# Side-chain replacements in a minibinder against Sutterella homoserine kinase

This site on homoserine kinase from Sutterella poses a mixed chemical problem. Its mostly helical surface sets nonpolar side chains among arginines, glutamates and accessible backbone groups. A binder has to cover the nonpolar patches while leaving the polar groups with either a partner or access to water.

Target sequence: MKVTVRVPASTSNLGPGYDSLGMALSLQAKFTFEPSDELVIEGCPEAYRNADNLVMQGFRMVCEKAGRPVPAVHLVIDSEVPVARGLGSSSTCIAGGMAAANAMLGNPFTTDDLFQLCTAFEGHPDNAAPAFLGGLTASFMHEGRAVAVPFSPDPAWRFVAVIPNYEVRTEEARRIVRRDIDLSAAVHTMSHAIAMVRGLETGDEALVGAACADVLHEPYRRTLIAEYNAMRAMALEAGAATFFISGSGSTMIAATKSEAVAEAFVAKVRETWPDFAARVLTVCHEGTTVTVED

Starting minibinder, 90 residues: MIEELLEFSAKFIEHAEFYEDYIENRDRFSDEEREEFREELEELRELREEFREEADAGMDDEAAEEIFGRVRDSNLRVILLYNRLEARNR

Here is the predicted structure of the unmutated complex.
């Protein structure tokens, strides 16, 4: 039995959607599992080739929930998703392991069951929701359970992800943001997050450009990314509808419905910052998918 | 902690100075708009200098967080002003 799991990367916050909005992107991680006499992991640095690998942590959590022993597996990781860049690598790995274990055990759990386990492990649902469900989601906790509300963005959107060669430390990103907010900031956030979702669904570039204006974290977190200002100016001058930080960074995303704008921006990024990766991505409408081969 | 908040405040200034340079070097912005931005940035600079002086005089962490809250607020006003001017002249 050979189990192959594909999980999309995700972006989160999407401007004003702090800690609620998540969206699956067309970057994929592939995890291949086969029965083995001992644990063997390939396709990652040596330091992660052990039972503490996040993929194996996800795998083990499902086995334990089912009351079943953890089998030895040969795991091959083939991932496009960069680690610690604000593209949901942690959720992607955990979802991959969970889905594989579930399939190998004969599918005792639903996708929602796995989503709840992942959320409980990570402490928040915003990246887990798009990893399992795909598309754009708004998520929240209700009476101890994660609730994910799905939305269908216009398929014409292109998301240019610019992935720096450095990380932003999560602790630093947390400390730089506001400790409290006033009522006007709360109203701003609610109105703009609602409008952002509407603009993404309807393909309304002007609405997205107006709505993608965060006052909670981006005004502070953008100063942790040395290239932010120049890159934002470049994206907007190229004609992008908007520009935002992916999660807590360091990845930055420009949104446009124009392939020509996306390609022009990528070219300028590669010319100016050749050590950064630049990819034109689309919404991944499928979340985690599983293929079983005899 | 105070040293880290001083470093953040310096980054806010550096970030805002990029916007000042951007506005100053583009003809599509009026002299009135340039002056409006300079005035807002000067308020941020003055707050950061106040923070630095108080830190040198030996402030505690609670006082540092309070003054840094004011620095955060000023930084937000600078960014919102820039965004408004940029959008008006796009």
């Amino acid at each position: 039995m050979k189990v192959t799991v594909r999980v999309p990367a995700s972006t989160s916050n999407l401007g004003p959607g702090y800690d609620s909005l998540g969206m699956a992107l067309s970057l994929q991680a592939k995890f291949t599992f086969e029965p083995s006499d001992e644990l063997v992991i390939e396709g990652c640095p040596e330091a992660y080739r052990n039972a503490d690998n996040l993929v194996m942590q996800g795998f083990r959590m499902v086995c334990e929930k089912a009351g079943r022993p953890v089998p030895a597996v040969h795991l091959v990781i083939d991932s496009e998703v960069p680690v610690a860049r604000g593209l949901g690598s942690s959720s992607t790995c955990i979802a991959g392991g969970m889905a594989a274990a579930n399939a190998m055990l004969g599918n005792p759990f639903t996708t929602d069951d796995l989503f709840q386990l992942c959320t409980a492990f990570e402490g928040h649902p915003d990246n887990a929701a798009p990893a399992f469900l795909g598309g754009l989601t708004a998520s929240f906790m209700h009476e101890g359970r994660a609730v994910a509300v799905p939305f269908s963005p216009d398929p014409a959107w292109r998301f240019v992800a610019v992935i720096p060669n450095y990380e932003v430390r999560t602790e630093e990103a947390r400390r730089i943001v506001r400790r409290d907010i006033d009522l006007s900031a709360a109203v701003h956030t609610m109105s703009h997050a609602i409008a952002m979702v509407r603009g993404l669904e309807t393909g309304d570039e002007a609405l997205v450009g107006a709505a993608c204006a965060d006052v909670l974290h981006e005004p502070y977190r953008r100063t942790l990314i040395a290239e932010y200002n120049a890159m934002r100016a470049m994206a907007l001058e190229a004609g992008a509808a908007t520009f935002f930080i992916s999660g807590s960074g360091s990845t930055m995303i420009a949104a446009t419905k124009s392939e020509a704008v996306a390609e022009a921006f990528v070219a300028k990024v590669r010319e100016t910052w050749p050590d950064f990766a630049a990819r034109v991505l689309t919404v991944c409408h499928e979340g985690t998918t599983v293929t079983v081969e005899d | 902690m105070i040293e880290e908040l001083l470093e953040f405040s310096a980054k806010f200034i550096e970030h805002a100075e990029f916007y000042e340079d951007y506005i100053e070097n583009r003809d599509r912005f009026s002299d009135e708009e340039r002056e409006e931005f300079r005035e807002e940035l000067e308020e941020l600079r003055e707050l950061r200098e106040e923070f630095r002086e108080e830190a040198d005089a030996g402030m505690d962490d609670e006082a540092a967080e309070e003054i840094f809250g004011r620095v955060r607020d000023s930084n937000l006003r600078v960014i919102l002003l820039y965004n408004r001017l940029e959008a008006r002249n796009r």

All structures and binding outcomes here are computed, not measured.

The binder meets the site mainly through its first and third helices. Each candidate makes one replacement in the best design so far and is compared with that design.

## 1. R72E

For the binder carrying R72E, predicted association with the target is disfavored relative to the starting design. In binder helix 3, R72 hydrogen-bonds to the backbone of target R175 and V177 and lies against V177, R178 and Y220. Glutamate forms a salt bridge with R178 and a hydrogen bond to Y220, but the backbone bonds disappear and the binder shifts on the target. A carboxylate cannot donate hydrogen bonds to backbone carbonyls, a loss that may outweigh the new charge pair. R72 stays.

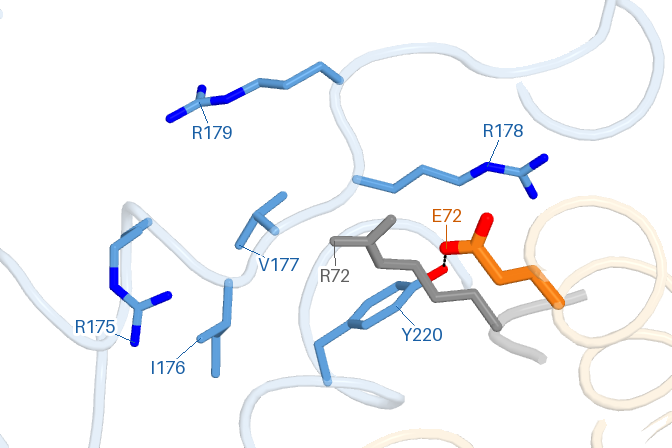
R72E, with the old side chain in gray, the new one in orange, and target R175, I176, V177, R178, R179 and Y220 in blue. Dashes in these pictures mark polar contacts in a single prediction; the discussion ignores those that don't recur across predictions.

## 2. D73G

Variant D73G on the binder has decreased predicted affinity relative to the best design so far. D73, in helix 3, forms a salt bridge with target R178, while glycine makes no lasting contact. The lost charge pair is a likely cause, and glycine's flexible backbone may also destabilize the helix. D73 is retained.

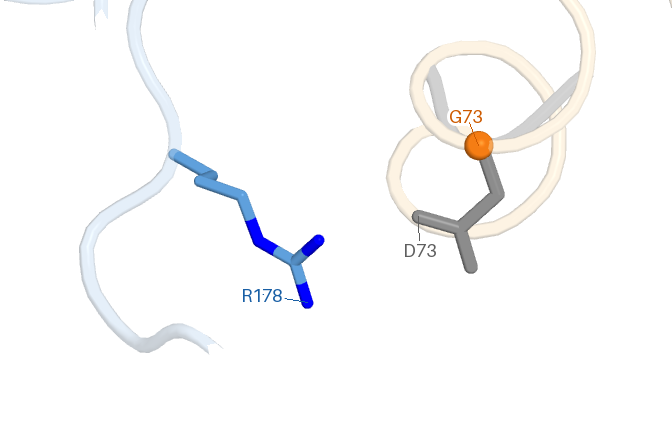
D73G on the binder, with target R178.

## 3. F18W

In terms of predicted binding, the F18W variant is improved. Both rings at this helix 1 position rest against target N229 and A230. Elsewhere, binder H15 stops packing against N229, and binder E86 loses its salt bridge to target R232. The larger indole may cover the same patch more fully, though the contacts alone do not explain the gain. F18W is carried forward.

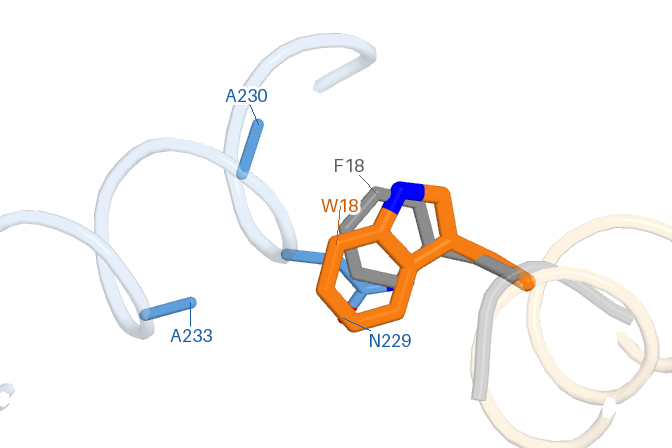
F18W on the binder, with target N229, A230 and A233.

## 4. L76T

What L76T produces in the model is weaker binding to the target. L76, in helix 3, spans the nonpolar side chains of target V215 and P219. Threonine keeps V215 and hydrogen-bonds to target Y220, but no longer reaches P219. Reduced nonpolar coverage plausibly explains the decline, which occurs even though binder L80 now meets V215 and binder N83 bonds to target R232. L76 stays.

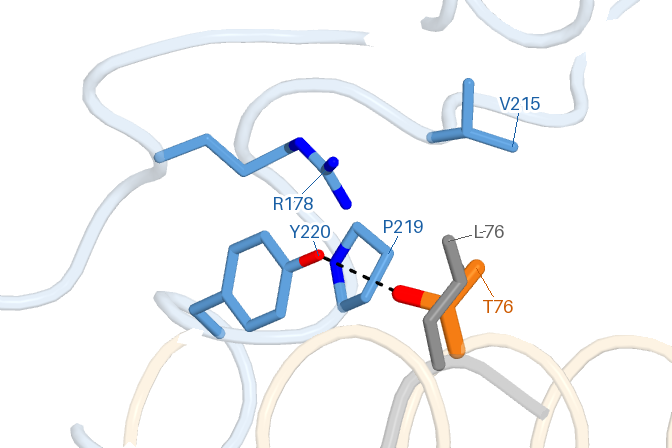
L76T on the binder, with target R178, V215, P219 and Y220.

## 5. E4F

Predicted affinity for the E4F variant goes down. Near the start of helix 1, E4 lies against target R175 and forms a salt bridge with it. Phenylalanine touches target E172, R175 and I176 but cannot pair charges. Meanwhile, binder F8 loses contact with E172 and R175, and binder F12 with I176. Although some contacts form elsewhere, the new ring seems to give up a salt bridge for surface that its neighbors already cover. E4 is kept.

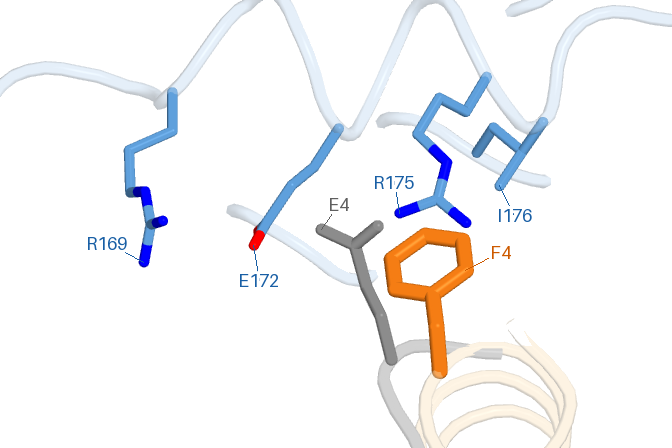
E4F on the binder, with target R169, E172, R175 and I176.

## 6. R72Q

With R72Q, binding to the target rises, according to the model. In the best design so far, R72 hydrogen-bonds to the backbone of target R175, I176 and V177. Glutamine keeps the bond to I176 and still rests against target R178 and Y220, with a smaller footprint overall. One reading is that its neutral amide supplies a donor to the backbone without placing a positive charge beside R178. R72Q is carried forward alongside F18W.

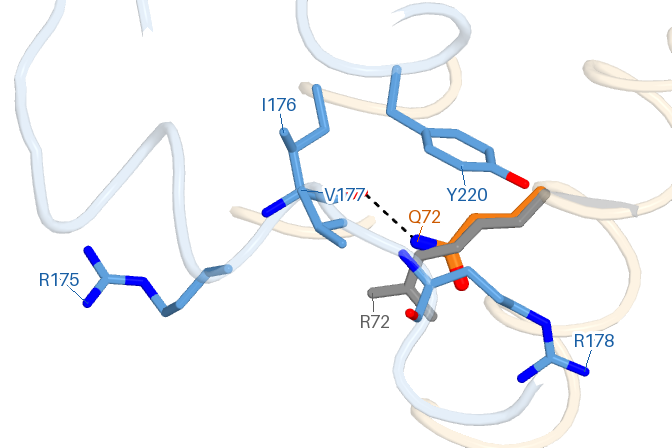
R72Q on the binder, with target R175, I176, V177, R178 and Y220.

## 7. Q72T

For the binder carrying Q72T, computed association is strongly disfavored relative to the best design so far. Threonine still touches target R178 and Y220, but the hydrogen bond to the I176 backbone is gone. On helix 1, binder F8 loses target L224, and binder H15 loses hydrogen bonds to target T223 and N229. Threonine is probably too short to reach the backbone. Together with glutamate's result, this suggests that position 72 needs both length and a donor. Q72 stays.

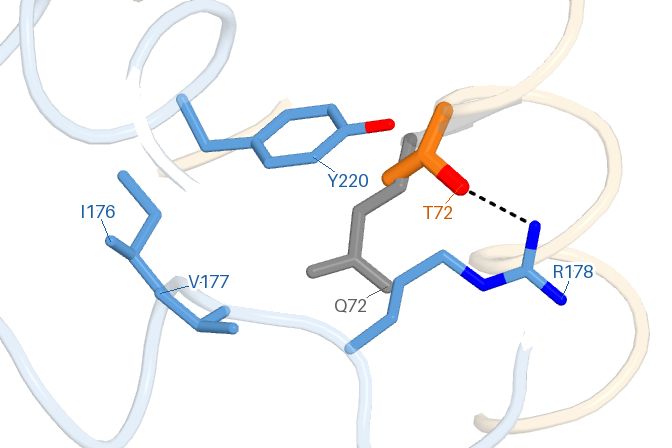
Q72T on the binder, with target I176, V177, R178 and Y220.

## 8. L76D

Variant L76D shows sharply decreased predicted affinity. Aspartate touches and hydrogen-bonds to target Y220, but gives up leucine's contacts with both V215 and P219. Threonine, which keeps V215, suffers less. The fuller loss of nonpolar packing, along with the cost of stripping water from a carboxylate, probably accounts for the larger drop. The replacement is set aside.

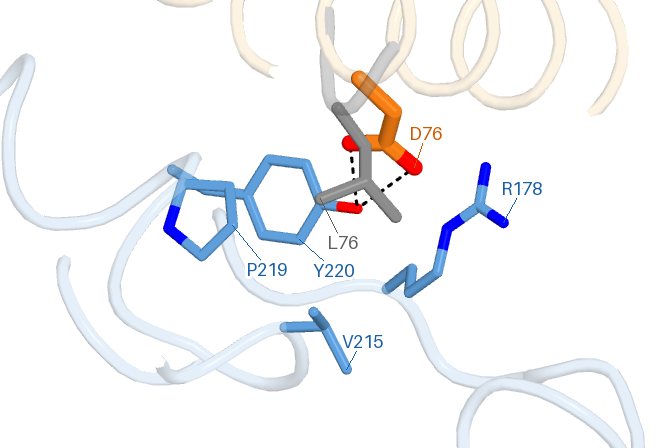
L76D on the binder, with target R178, V215, P219 and Y220.

## 9. F12M

As for modelled binding, the F12M variant is impaired. From helix 1, the F12 ring contacts target I176, Y220 and T223, whereas methionine reaches only T223. Binder F8 also loses target R175, and binder H15 loses its bond to the T223 backbone. Methionine is nonpolar too, so the difference likely lies in shape: a broad, rigid ring bridges residues that a thin, flexible chain does not. F12 is retained.

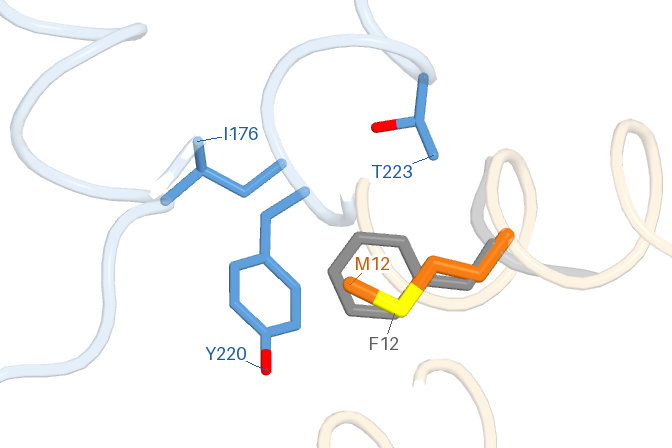
F12M on the binder, with target I176, Y220 and T223.

## 10. I79E

What I79E produces is essentially unaltered predicted binding. I79, in helix 3, sits against target P219 and R222. Glutamate preserves both contacts and adds a salt bridge to R222. That attraction may be offset by the cost of partly removing the charges from water. The best design so far keeps I79.

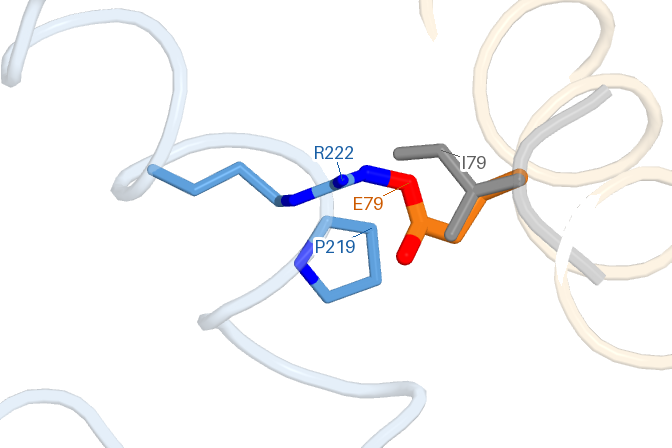
I79E on the binder, with target P219 and R222.

## 11. E33D

Predicted affinity for the E33D variant stays about the same. Position 33 is in binder helix 2, where neither acid makes a persistent contact with the target. Binder H15 rearranges its contacts around target R222, T223 and N229, with no evident net effect. A neutral result is consistent with shortening a side chain away from the interface while conserving its charge. E33 stays.

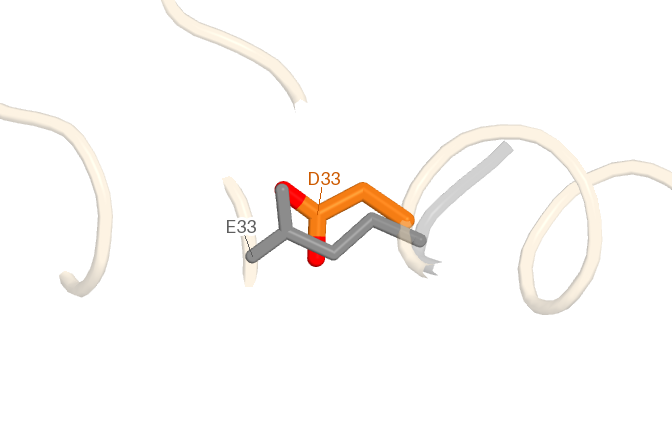
E33D on the binder, with no target residue near enough to draw.

## 12. F8V

With F8V, binding to the target drops steeply in the model. F8, in helix 1, nestles among target E172, R175, I176 and L224, while valine only grazes I176. Binder F12 also loses I176, and binder H15 loses target T223, so the disturbance extends along the helix. Valine appears much too small to fill the ring's space, and new polar contacts to target R232 and E237 do not compensate. F8 is kept.

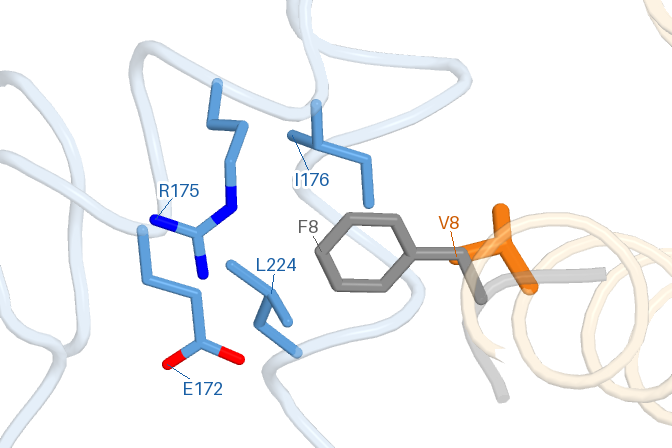
F8V on the binder, with target E172, R175, I176 and L224.

## 13. F68L

For the binder carrying F68L, predicted association is disfavored relative to the best design so far. F68, in helix 3, makes only glancing contact with target R175 and I176, and leucine has no stable contact at all. So small a direct loss explains little. However, binder F8 also loses target L224, which suggests that F68 may help hold other interface side chains in place. F68 stays.

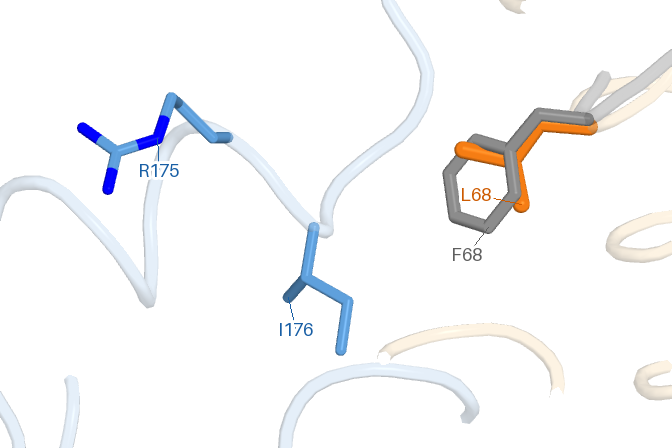
F68L on the binder, with target R175 and I176.

## 14. L76I

Variant L76I has decreased computed affinity. Isoleucine keeps target P219 and picks up Y220, but loses V215. It matches leucine in size and nonpolar character while branching closer to the backbone, so shape seems to matter here as well as polarity. Threonine, aspartate and isoleucine all fail to touch V215 and P219 together, and all fare worse. L76 is retained.

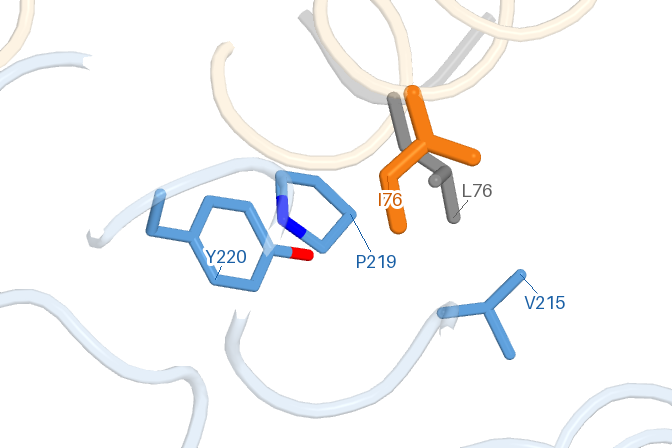
L76I on the binder, with target V215, P219 and Y220.

## 15. I79V

In predicted binding, the I79V variant is improved. Valine is one carbon smaller than isoleucine yet still lies against target P219 and R222. Binder L80 gains contact with target V215, while binder H15 and Y19 lose some hydrogen bonding around target T223 and N229. The smaller side chain may let helix 3 settle more comfortably, although this mixed exchange of contacts does not establish a cause. I79V is carried forward.

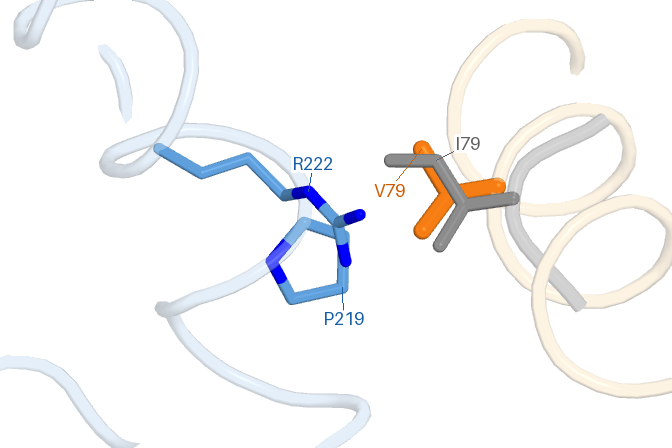
I79V on the binder, with target P219 and R222.

## The final design

The best design overall combines F18W, R72Q and I79V. It is predicted to bind far better than the starting design, and its interface is modelled with confidence.

Final sequence: MIEELLEFSAKFIEHAEWYEDYIENRDRFSDEEREEFREELEELRELREEFREEADAGMDDEAAEEIFGRVQDSNLRVVLLYNRLEARNR

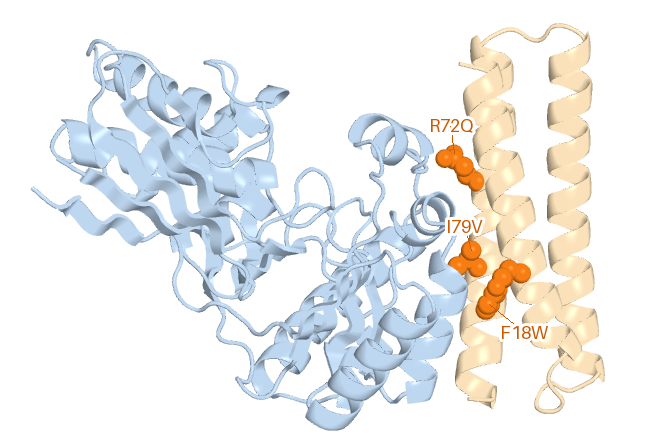
The final complex, with the target in pale blue, the binder in pale orange, and side chains that differ from the start as orange spheres.

## What this target wants from a binder

On binder helix 1, the predictions favor a row of aromatic rings: F8 among target E172, R175, I176 and L224, F12 across I176, Y220 and T223, and W18 over N229 and A230.

On binder helix 3, they favor a hydrogen-bond donor at position 72 that is long enough to reach the target backbone near I176, with neutral glutamine the best of those tried. Position 76 prefers leucine, which spans target V215 and P219. Position 79 does best with compact valine and tolerates glutamate. F68 is worth keeping despite its slight direct contact.

The binder acids E4 and D73 are favored as partners for target R175 and R178. The predictions argue against removing those charges, shrinking the aromatic rings, or putting a polar side chain at position 76. They also discourage accepting a new salt bridge or hydrogen bond at the expense of backbone bonding or well-fitted nonpolar packing.